Edits to a nanobody designed against an Ohr peroxiredoxin

The target is a bacterial peroxiredoxin of the Ohr subfamily, with the sequence: MDRVYTAEATASGARTGEVSSSDGRLTASLSRPAEMGGDDGPGTNPEQLFAAGYAACFHSAMRFALRDLGLTPQALEGSSVTAEVHFLRAAPGDFGLGVDLWARLPQLDDEQARQLVEKTHTVCPYSRATAGNVEVGLHVVPASSAA

The starting binder, a nanobody numbered sequentially along its chain, is: QVQLVESGGGLVQAGGSLRLSCAASGRTSSIRTMGWFRQAQGKEREFVATILLIIDAIYYTNSVKGRFTISRDDATNTVYLQMNSLKPEDTAIYYCAAARVLLPYEKLKAENFDYWGQGTQVTVSS

Predicted structure:
């Protein structure tokens, strides 16, 4: 594999500090949510940052999956991806992540949407990076819910 | 802590309608799934209808499709269940339930919900 692009970010102050990219495009304060014993401040957290990256990457990767299914870019009109990232603990100091991905695909019926999501999961870089380690659930918003 | 309070239950004749309400209070920003379960005499709680907040996914158990409609008011953190064409088989205690995660259809089971209301009786007479 060739290295095409490199992004760089620095974090300080643990879960109550800050994170920034070297080019300044991403800058955020960090807060610990109440569920993790924090003050539930206005900052983001590693789980939200991972969720945002995965949602964006997965949604973008759908364009590559269209071709294998004989679909056109119009299939993605009005589409979105929501990622839930779960902070998991098996024992003190034994942490992990789980992910659930939800795709809204208003131009597709439920079967087409499921096929697209499953195919996208095979090509998405985040999906490939987490494979065999992080449990990732794949879900489609039902077409009937769009009513 | 989240508190859920149901209202709108009662006695109605078959073919009639009722509207249930569930008001959420407390740390409501953590809620991702809200909906309704019911428990008939001598049976386990069963899923009726849910709405996944933010993404607006809606699920119904098969026996109520086309008769019941779930909806919400984001401004008041309130979820409604409009129950039309009621049957004696719909007689149950109806519980509002909420979860802190998005729950897909196959996980709409009582064990996966974090918060529960006290229940409201719906009785449908023949």
């Amino acid at each position: 594999m060739d290295r095409v692009y490199t992004a760089e970010a620095t974090a300080s102050g643990a879960r109550t500090g800050e994170v920034s990219s070297s080019d300044g495009r991403l800058t955020a304060s960090l807060s610990r949510p109440a569920e993790m014993g924090g003050d539930d401040g206005p900052g983001t957290n590693p789980e939200q940052l991972f969720a945002a990256g995965y949602a964006a990457c997965f949604h973008s990767a759908m364009r590559f999956a269209l071709r294998d299914l004989g679909l056109t870019p119009q299939a993605l009109e009005g589409s979105s991806v929501t990622a839930e990232v779960h902070f998991l603990r098996a024992a003190p100091g034994d942490f992990g992540l789980g992910v659930d991905l939800w795709a809204r695909l208003p131009q597709l019926d439920d079967e087409q949407a499921r096929q697209l999501v499953e195919k996208t999961h095979t090509v998405c870089p985040y999906s490939r990076a987490t494979a065999g380690n992080v449990e990732v659930g794949l879900h489609v918003v039902p077409a009937s819910s769009a009513a | 802590q989240v508190q859920l309070v149901e209202s709108g239950g009662g006695l109605v004749q078959a073919g009639g309608s009722l509207r249930l309400s569930c008001a959420a209070s407390g740390r409501t920003s953590s809620i991702r799934t809200m909906g309704w379960f019911r428990q008939a005499q001598g049976k386990e709680r069963e899923f009726v209808a849910t709405i996944l907040l933010i993404i607006d996914a809606i699920y119904y158990t098969n026996s109520v499709k086309g008769r019941f409609t779930i909806s919400r008011d984001d401004a008041t953190n309130t979820v409604y269940l409009q129950m039309n064409s009621l049957k004696p088989e719909d007689t149950a205690i109806y519980y509002c339930a909420a979860a802190r995660v998005l729950l897909p259809y196959e996980k709409l089971k009582a064990e996966n919900f974090d918060y529960w209301g006290q229940g409201t009786q719906v009785t449908v007479s023949s």

All structures and binding outcomes here are computed, and none comes from an assay.

The first candidate carries the binder edits I54N in CDR2 and P104E and E106K in CDR3. P104 packs against target W102 and H139, while I54 and E106 make no lasting contact. The modeled complex suggests that these edits leave binding about unchanged, so the starting design remains the running best. E104 rests on the same residues as the proline, perhaps through its aliphatic stem, and N54 and K106 stay clear of the target.

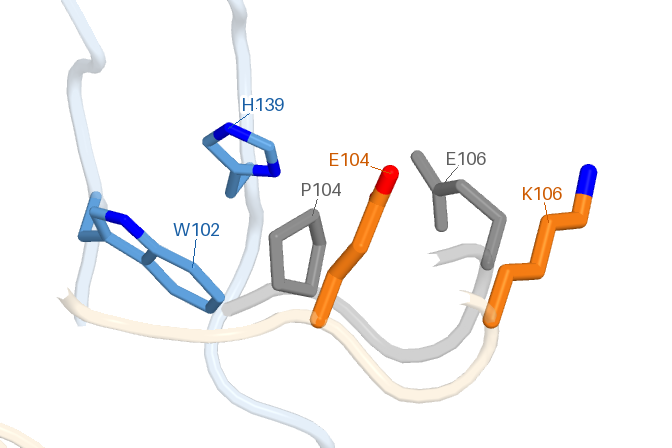
Edits P104E and E106K with target W102 and H139, showing old side chains in gray, new ones in orange and target residues in blue. Throughout, dashed lines are the polar contacts of just the one model drawn; only those that persist from model to model count as bonds in the text.

Next come L52V and D56G in CDR2, where L52 lies against target W102 and D56 has no stable partner. This variant is predicted to bind much like the running best and is not kept. V52 only grazes target W102, and G56 brushes target R104 and S145. Close packing from position 52 seems dispensable.

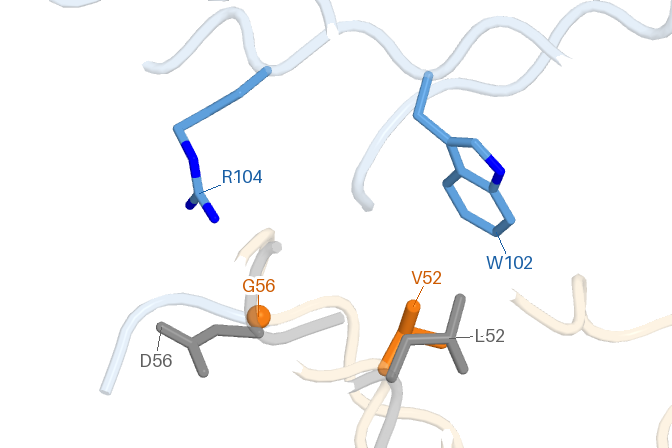
Edits L52V and D56G with target W102 and R104.

L52Q and V101G alter the leucine on target W102 and a CDR3 valine that packs against target H86. With these edits, the binder is predicted to bind far more loosely. Q52 leaves the target and G101 merely skims target E84, although binder I58 gains packing on target S145. Glycine removes the H86 contact and may make the loop more flexible, a plausible cost that cannot be separated from that of L52Q.

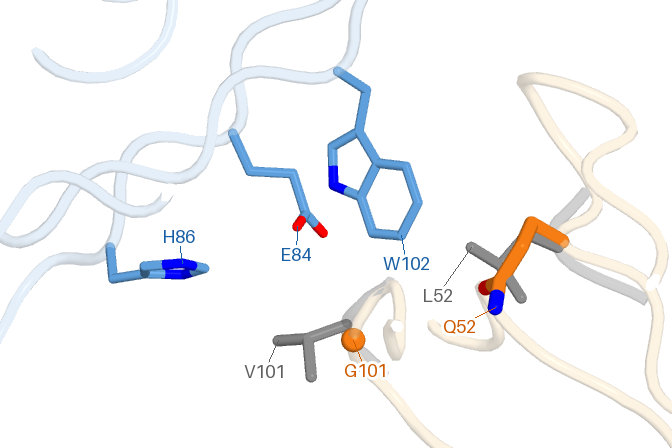
Edits V101G and L52Q with target E84, H86 and W102.

The next candidate combines I55M, D56Q and P104D. I55 sits against target T82, W102 and V141, D56 is free, and P104 covers target W102 and H139. Together they yield a binder expected to grip much less firmly than the running best. No reliable bound arrangement emerges. Losing a branched side chain at 55 or placing a short acid against aromatic rings could be responsible.

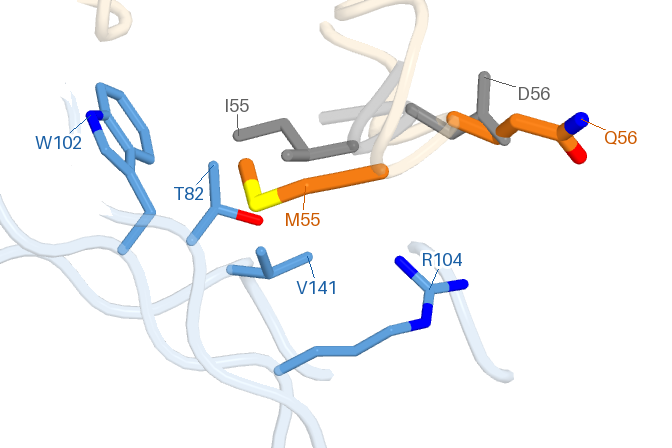
Edits I55M and D56Q with target T82, W102, R104 and V141.

D56N and P104V again replace the free aspartate and the proline on target W102 and H139. Modeling suggests that the pair loosens binding sharply. V104 keeps both partners and N56 lightly touches target R104, so the contacts do not explain the loss.

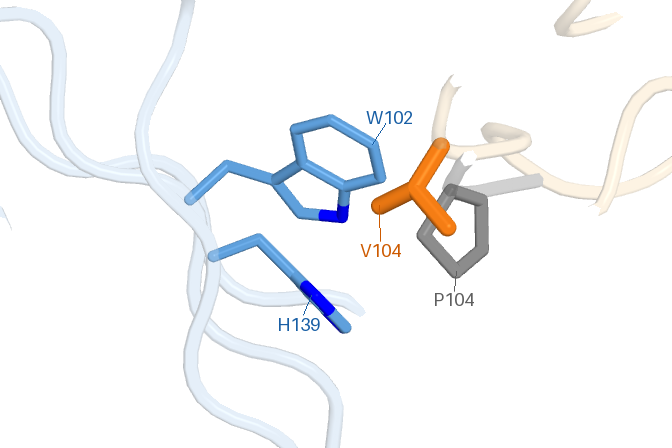
Edit P104V with target W102 and H139.

L52T, I54T and I55V all shrink CDR2 side chains. L52 packs on target W102, I54 has no steady partner, and I55 meets target T82, W102 and V141. The variant is a stronger predicted binder and becomes the running best, with all its edits carried forward. V55 retains the isoleucine's partners, while T52 grazes target W102 and T54 grazes target T82. Smaller side chains may let the loop settle better against the target's strands, though no single edit can be credited.

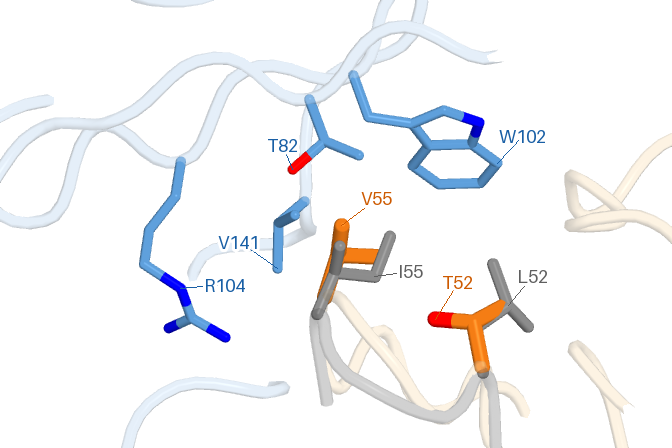
Edits I55V and L52T with target T82, W102, R104 and V141.

R32H, A57G and L102V span the three CDRs. R32 brushes target E84, and A57 packs against target W102 and V141. Binder L102 lies on target E84 and W102 and hydrogen-bonds to E84 through the backbone. This candidate is computed to bind far more loosely than the running best. Its position on the target is uncertain, possibly because trimming both 57 and 102 removes nonpolar cover from the tryptophan.

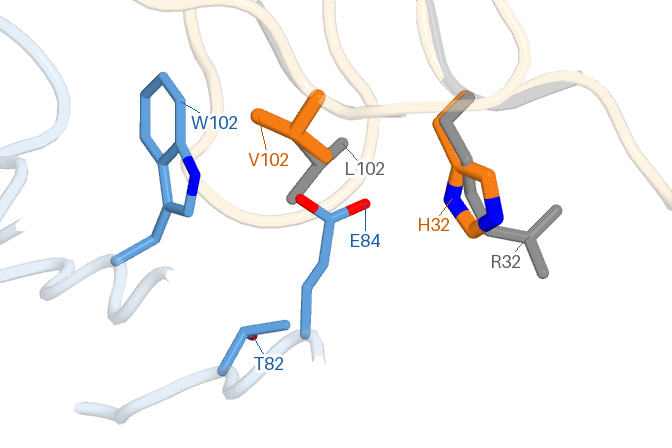
Edits L102V and R32H, laid onto the earlier design's pose, with target T82, E84 and W102.

D56G returns alongside L102I. D56 now lightly touches target R104, V141 and S145, and binder L102 lies on target E84 and W102. The edits yield a binder predicted to grip about as firmly as the running best, which is retained. G56 keeps the light contacts, and I102 keeps the packing and backbone hydrogen bond. A nonpolar side chain of equal size apparently serves at 102.

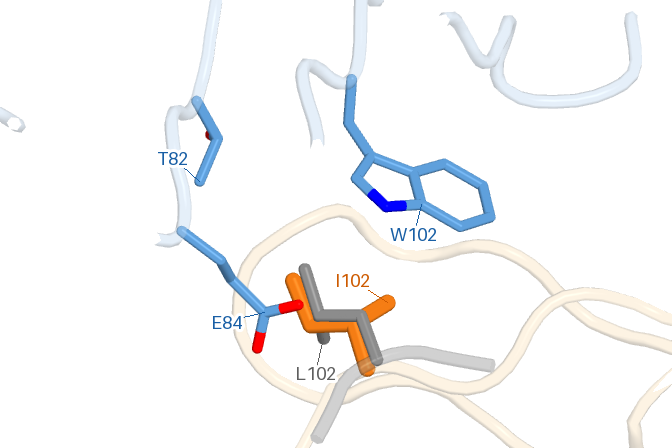
Edit L102I with target T82, E84 and W102.

R27H, D56L and V101A replace a CDR1 arginine salt-bridged to target D40, the lightly engaged aspartate, and the valine on target H86. The model suggests much looser binding. H27 hydrogen-bonds to target E35, L56 skims target V141 and S145, and A101 only brushes target E84. Losing both the charge pair and the H86 packing is a likely cause.

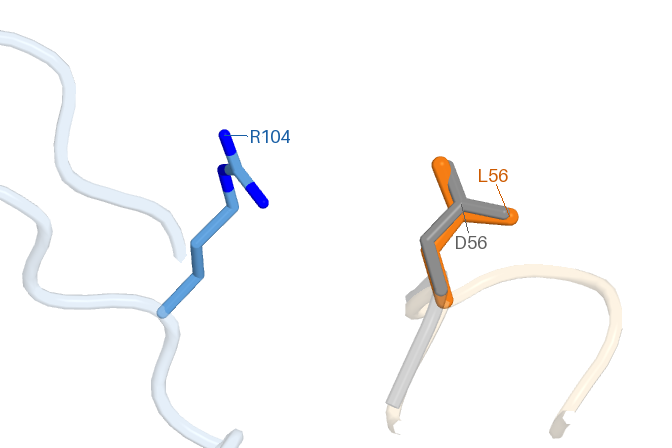
Edit D56L with target R104.

R27V and V101K revisit the salt bridge to target D40 and the packing on target H86. This variant is predicted to be a far weaker binder than the running best. V27 holds no contact, and K101 grazes target E84 without forming a salt bridge. The same interactions disappear as in the preceding candidate, suggesting that at least one of them matters.

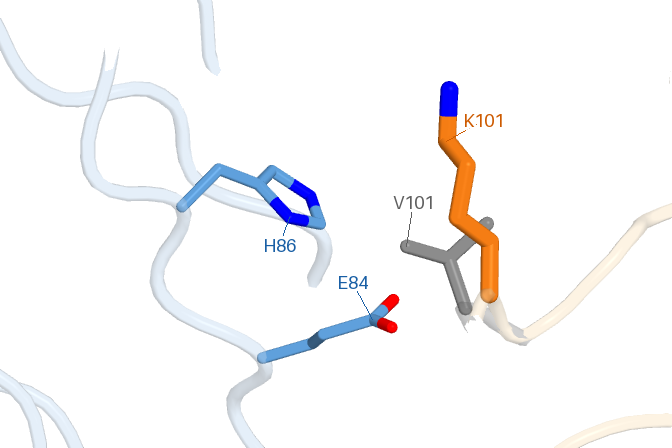
Edit V101K with target E84 and H86.

A57P and Y59H fall in CDR2, where A57 rests on target W102 and V141, and Y59 on target P142. Predicted binding is far looser with this pair. The complex cannot be placed with confidence. Proline may distort the backbone, and histidine offers a smaller, more polar ring to the target's proline.

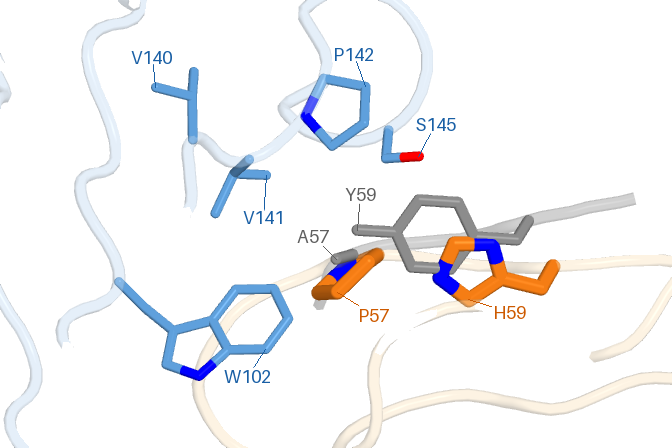
Edits A57P and Y59H with target W102, V140, V141, P142 and S145.

T52L restores leucine where threonine grazes target W102, and L102Y replaces the leucine on target E84 and W102. The resulting binder is expected to grip less firmly than the running best. L52 packs on the tryptophan again and Y102 preserves the leucine's contacts, but binder V55 loses its packing on target V141. Added bulk around the tryptophan may nudge CDR2 out of place.

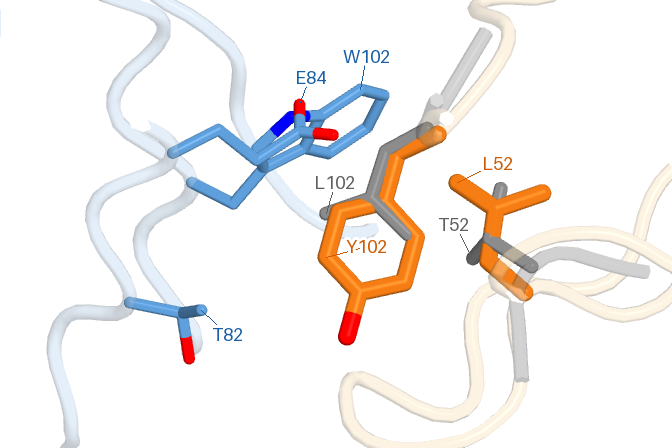
Edits L102Y and T52L with target T82, E84 and W102.

A57D, Y59R and L102R introduce charges. A57 meets target W102 and V141, Y59 meets target P142, and binder L102 meets target E84 and W102. Modeling suggests that they loosen binding greatly. No dependable complex results, plausibly because charged groups shed water at a cost that these largely nonpolar contacts cannot repay.

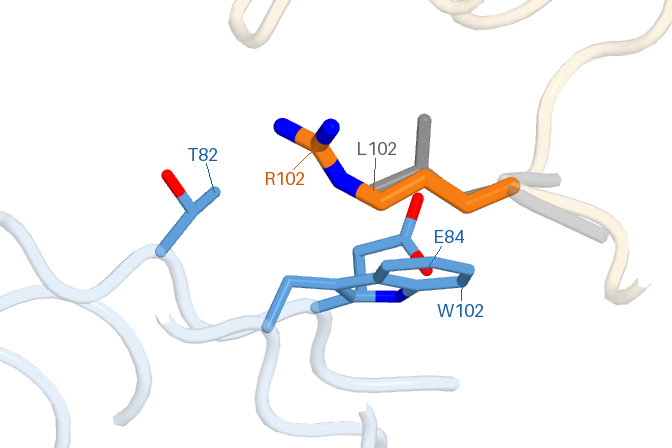
Edit L102R with target T82, E84 and W102.

R32W, D56E and V101L each enlarge a side chain. R32 brushes target E84, D56 brushes target R104, V141 and S145, and V101 packs on target H86. The variant is a much weaker predicted binder than the running best. Crowding near target E84 and H86 is possible, but without a trustworthy bound structure the cause remains open.

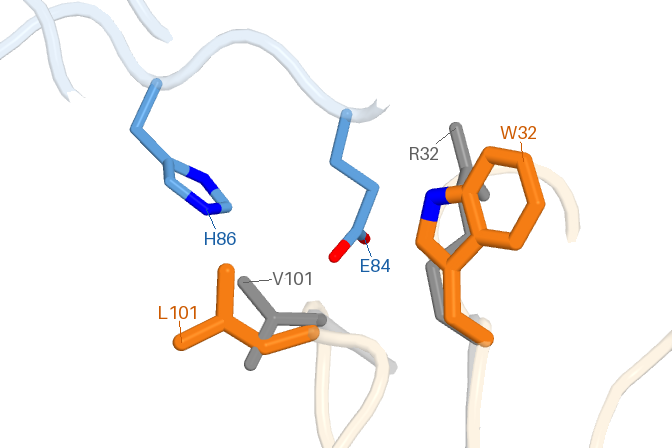
Edits R32W and V101L, laid onto the earlier design's pose, with target E84 and H86.

Another candidate carries S30G, L102N and L103F. S30 grazes target E35, binder L102 packs on target E84 and W102, and L103 just reaches that tryptophan. It is computed to bind more loosely than the running best. G30 loses contact and F103 remains peripheral, while N102 keeps the leucine's contacts and adds a hydrogen bond to target E84. That bond may not compensate for a polar amide beside the tryptophan.

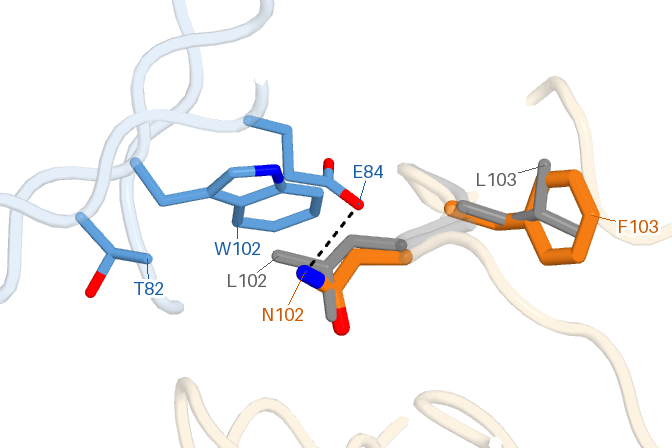
Edits L102N and L103F with target T82, E84 and W102.

S30I and L102M replace the serine grazing target E35 and the leucine on target E84 and W102. They yield a binder predicted to grip more firmly, and it becomes the running best. I30 still only brushes target E35, whereas M102 keeps the leucine's contacts and also packs on target T82. Methionine's flexible, nonpolar reach may explain the gain, although S30I could contribute.

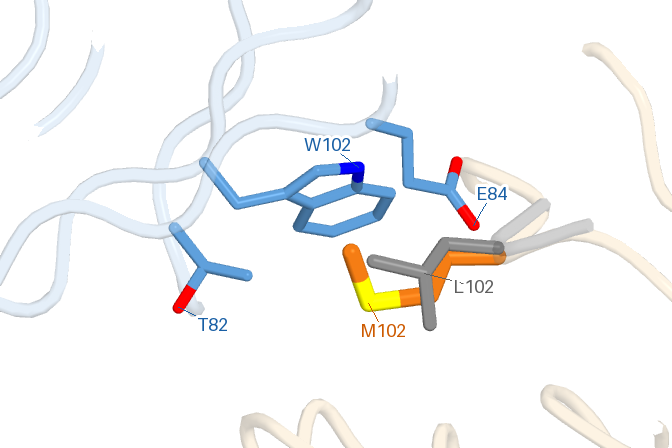
Edit L102M with target T82, E84 and W102.

The overall best carries S30I, L52T, I54T, I55V and L102M, and is predicted to bind far more strongly than the starting design, with a confidently modeled interface. Its sequence is: QVQLVESGGGLVQAGGSLRLSCAASGRTSIIRTMGWFRQAQGKEREFVATITLTVDAIYYTNSVKGRFTISRDDATNTVYLQMNSLKPEDTAIYYCAAARVMLPYEKLKAENFDYWGQGTQVTVSS

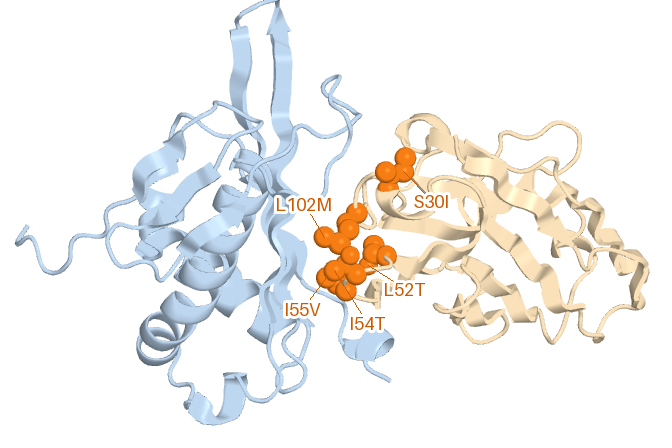
The whole final complex, with the target in pale blue, the binder in pale orange and side chains that differ from the start as orange spheres.

For this target, the predictions favor well-fitted nonpolar side chains around its W102. Binder V55 and A57 cover that ring and target V141, with V55 also reaching target T82. Binder M102 spans target T82, E84 and W102, and binder P104 lies on target W102 and H139. Backbone hydrogen bonds join binder V55 to target R104, binder I58 to target S145 and binder M102 to target E84. The favored design also has small threonines at 52 and 54, and keeps Y59 on target P142 and the positive R27 beside target E35 and D40. Valine at 101, which packs on target H86 in earlier designs, appears worth keeping, since every candidate replacing it fares much worse.

The predictions tolerate glycine at binder position 56, isoleucine at 102 and, in one combination, glutamate at 104. They disfavor candidates that lose the arginine at 27, alter 57 or 59, or put a polar, charged, aromatic or shorter side chain at 102. Because edits always arrive in groups, these preferences are inferences and do not establish the effect of any edit alone.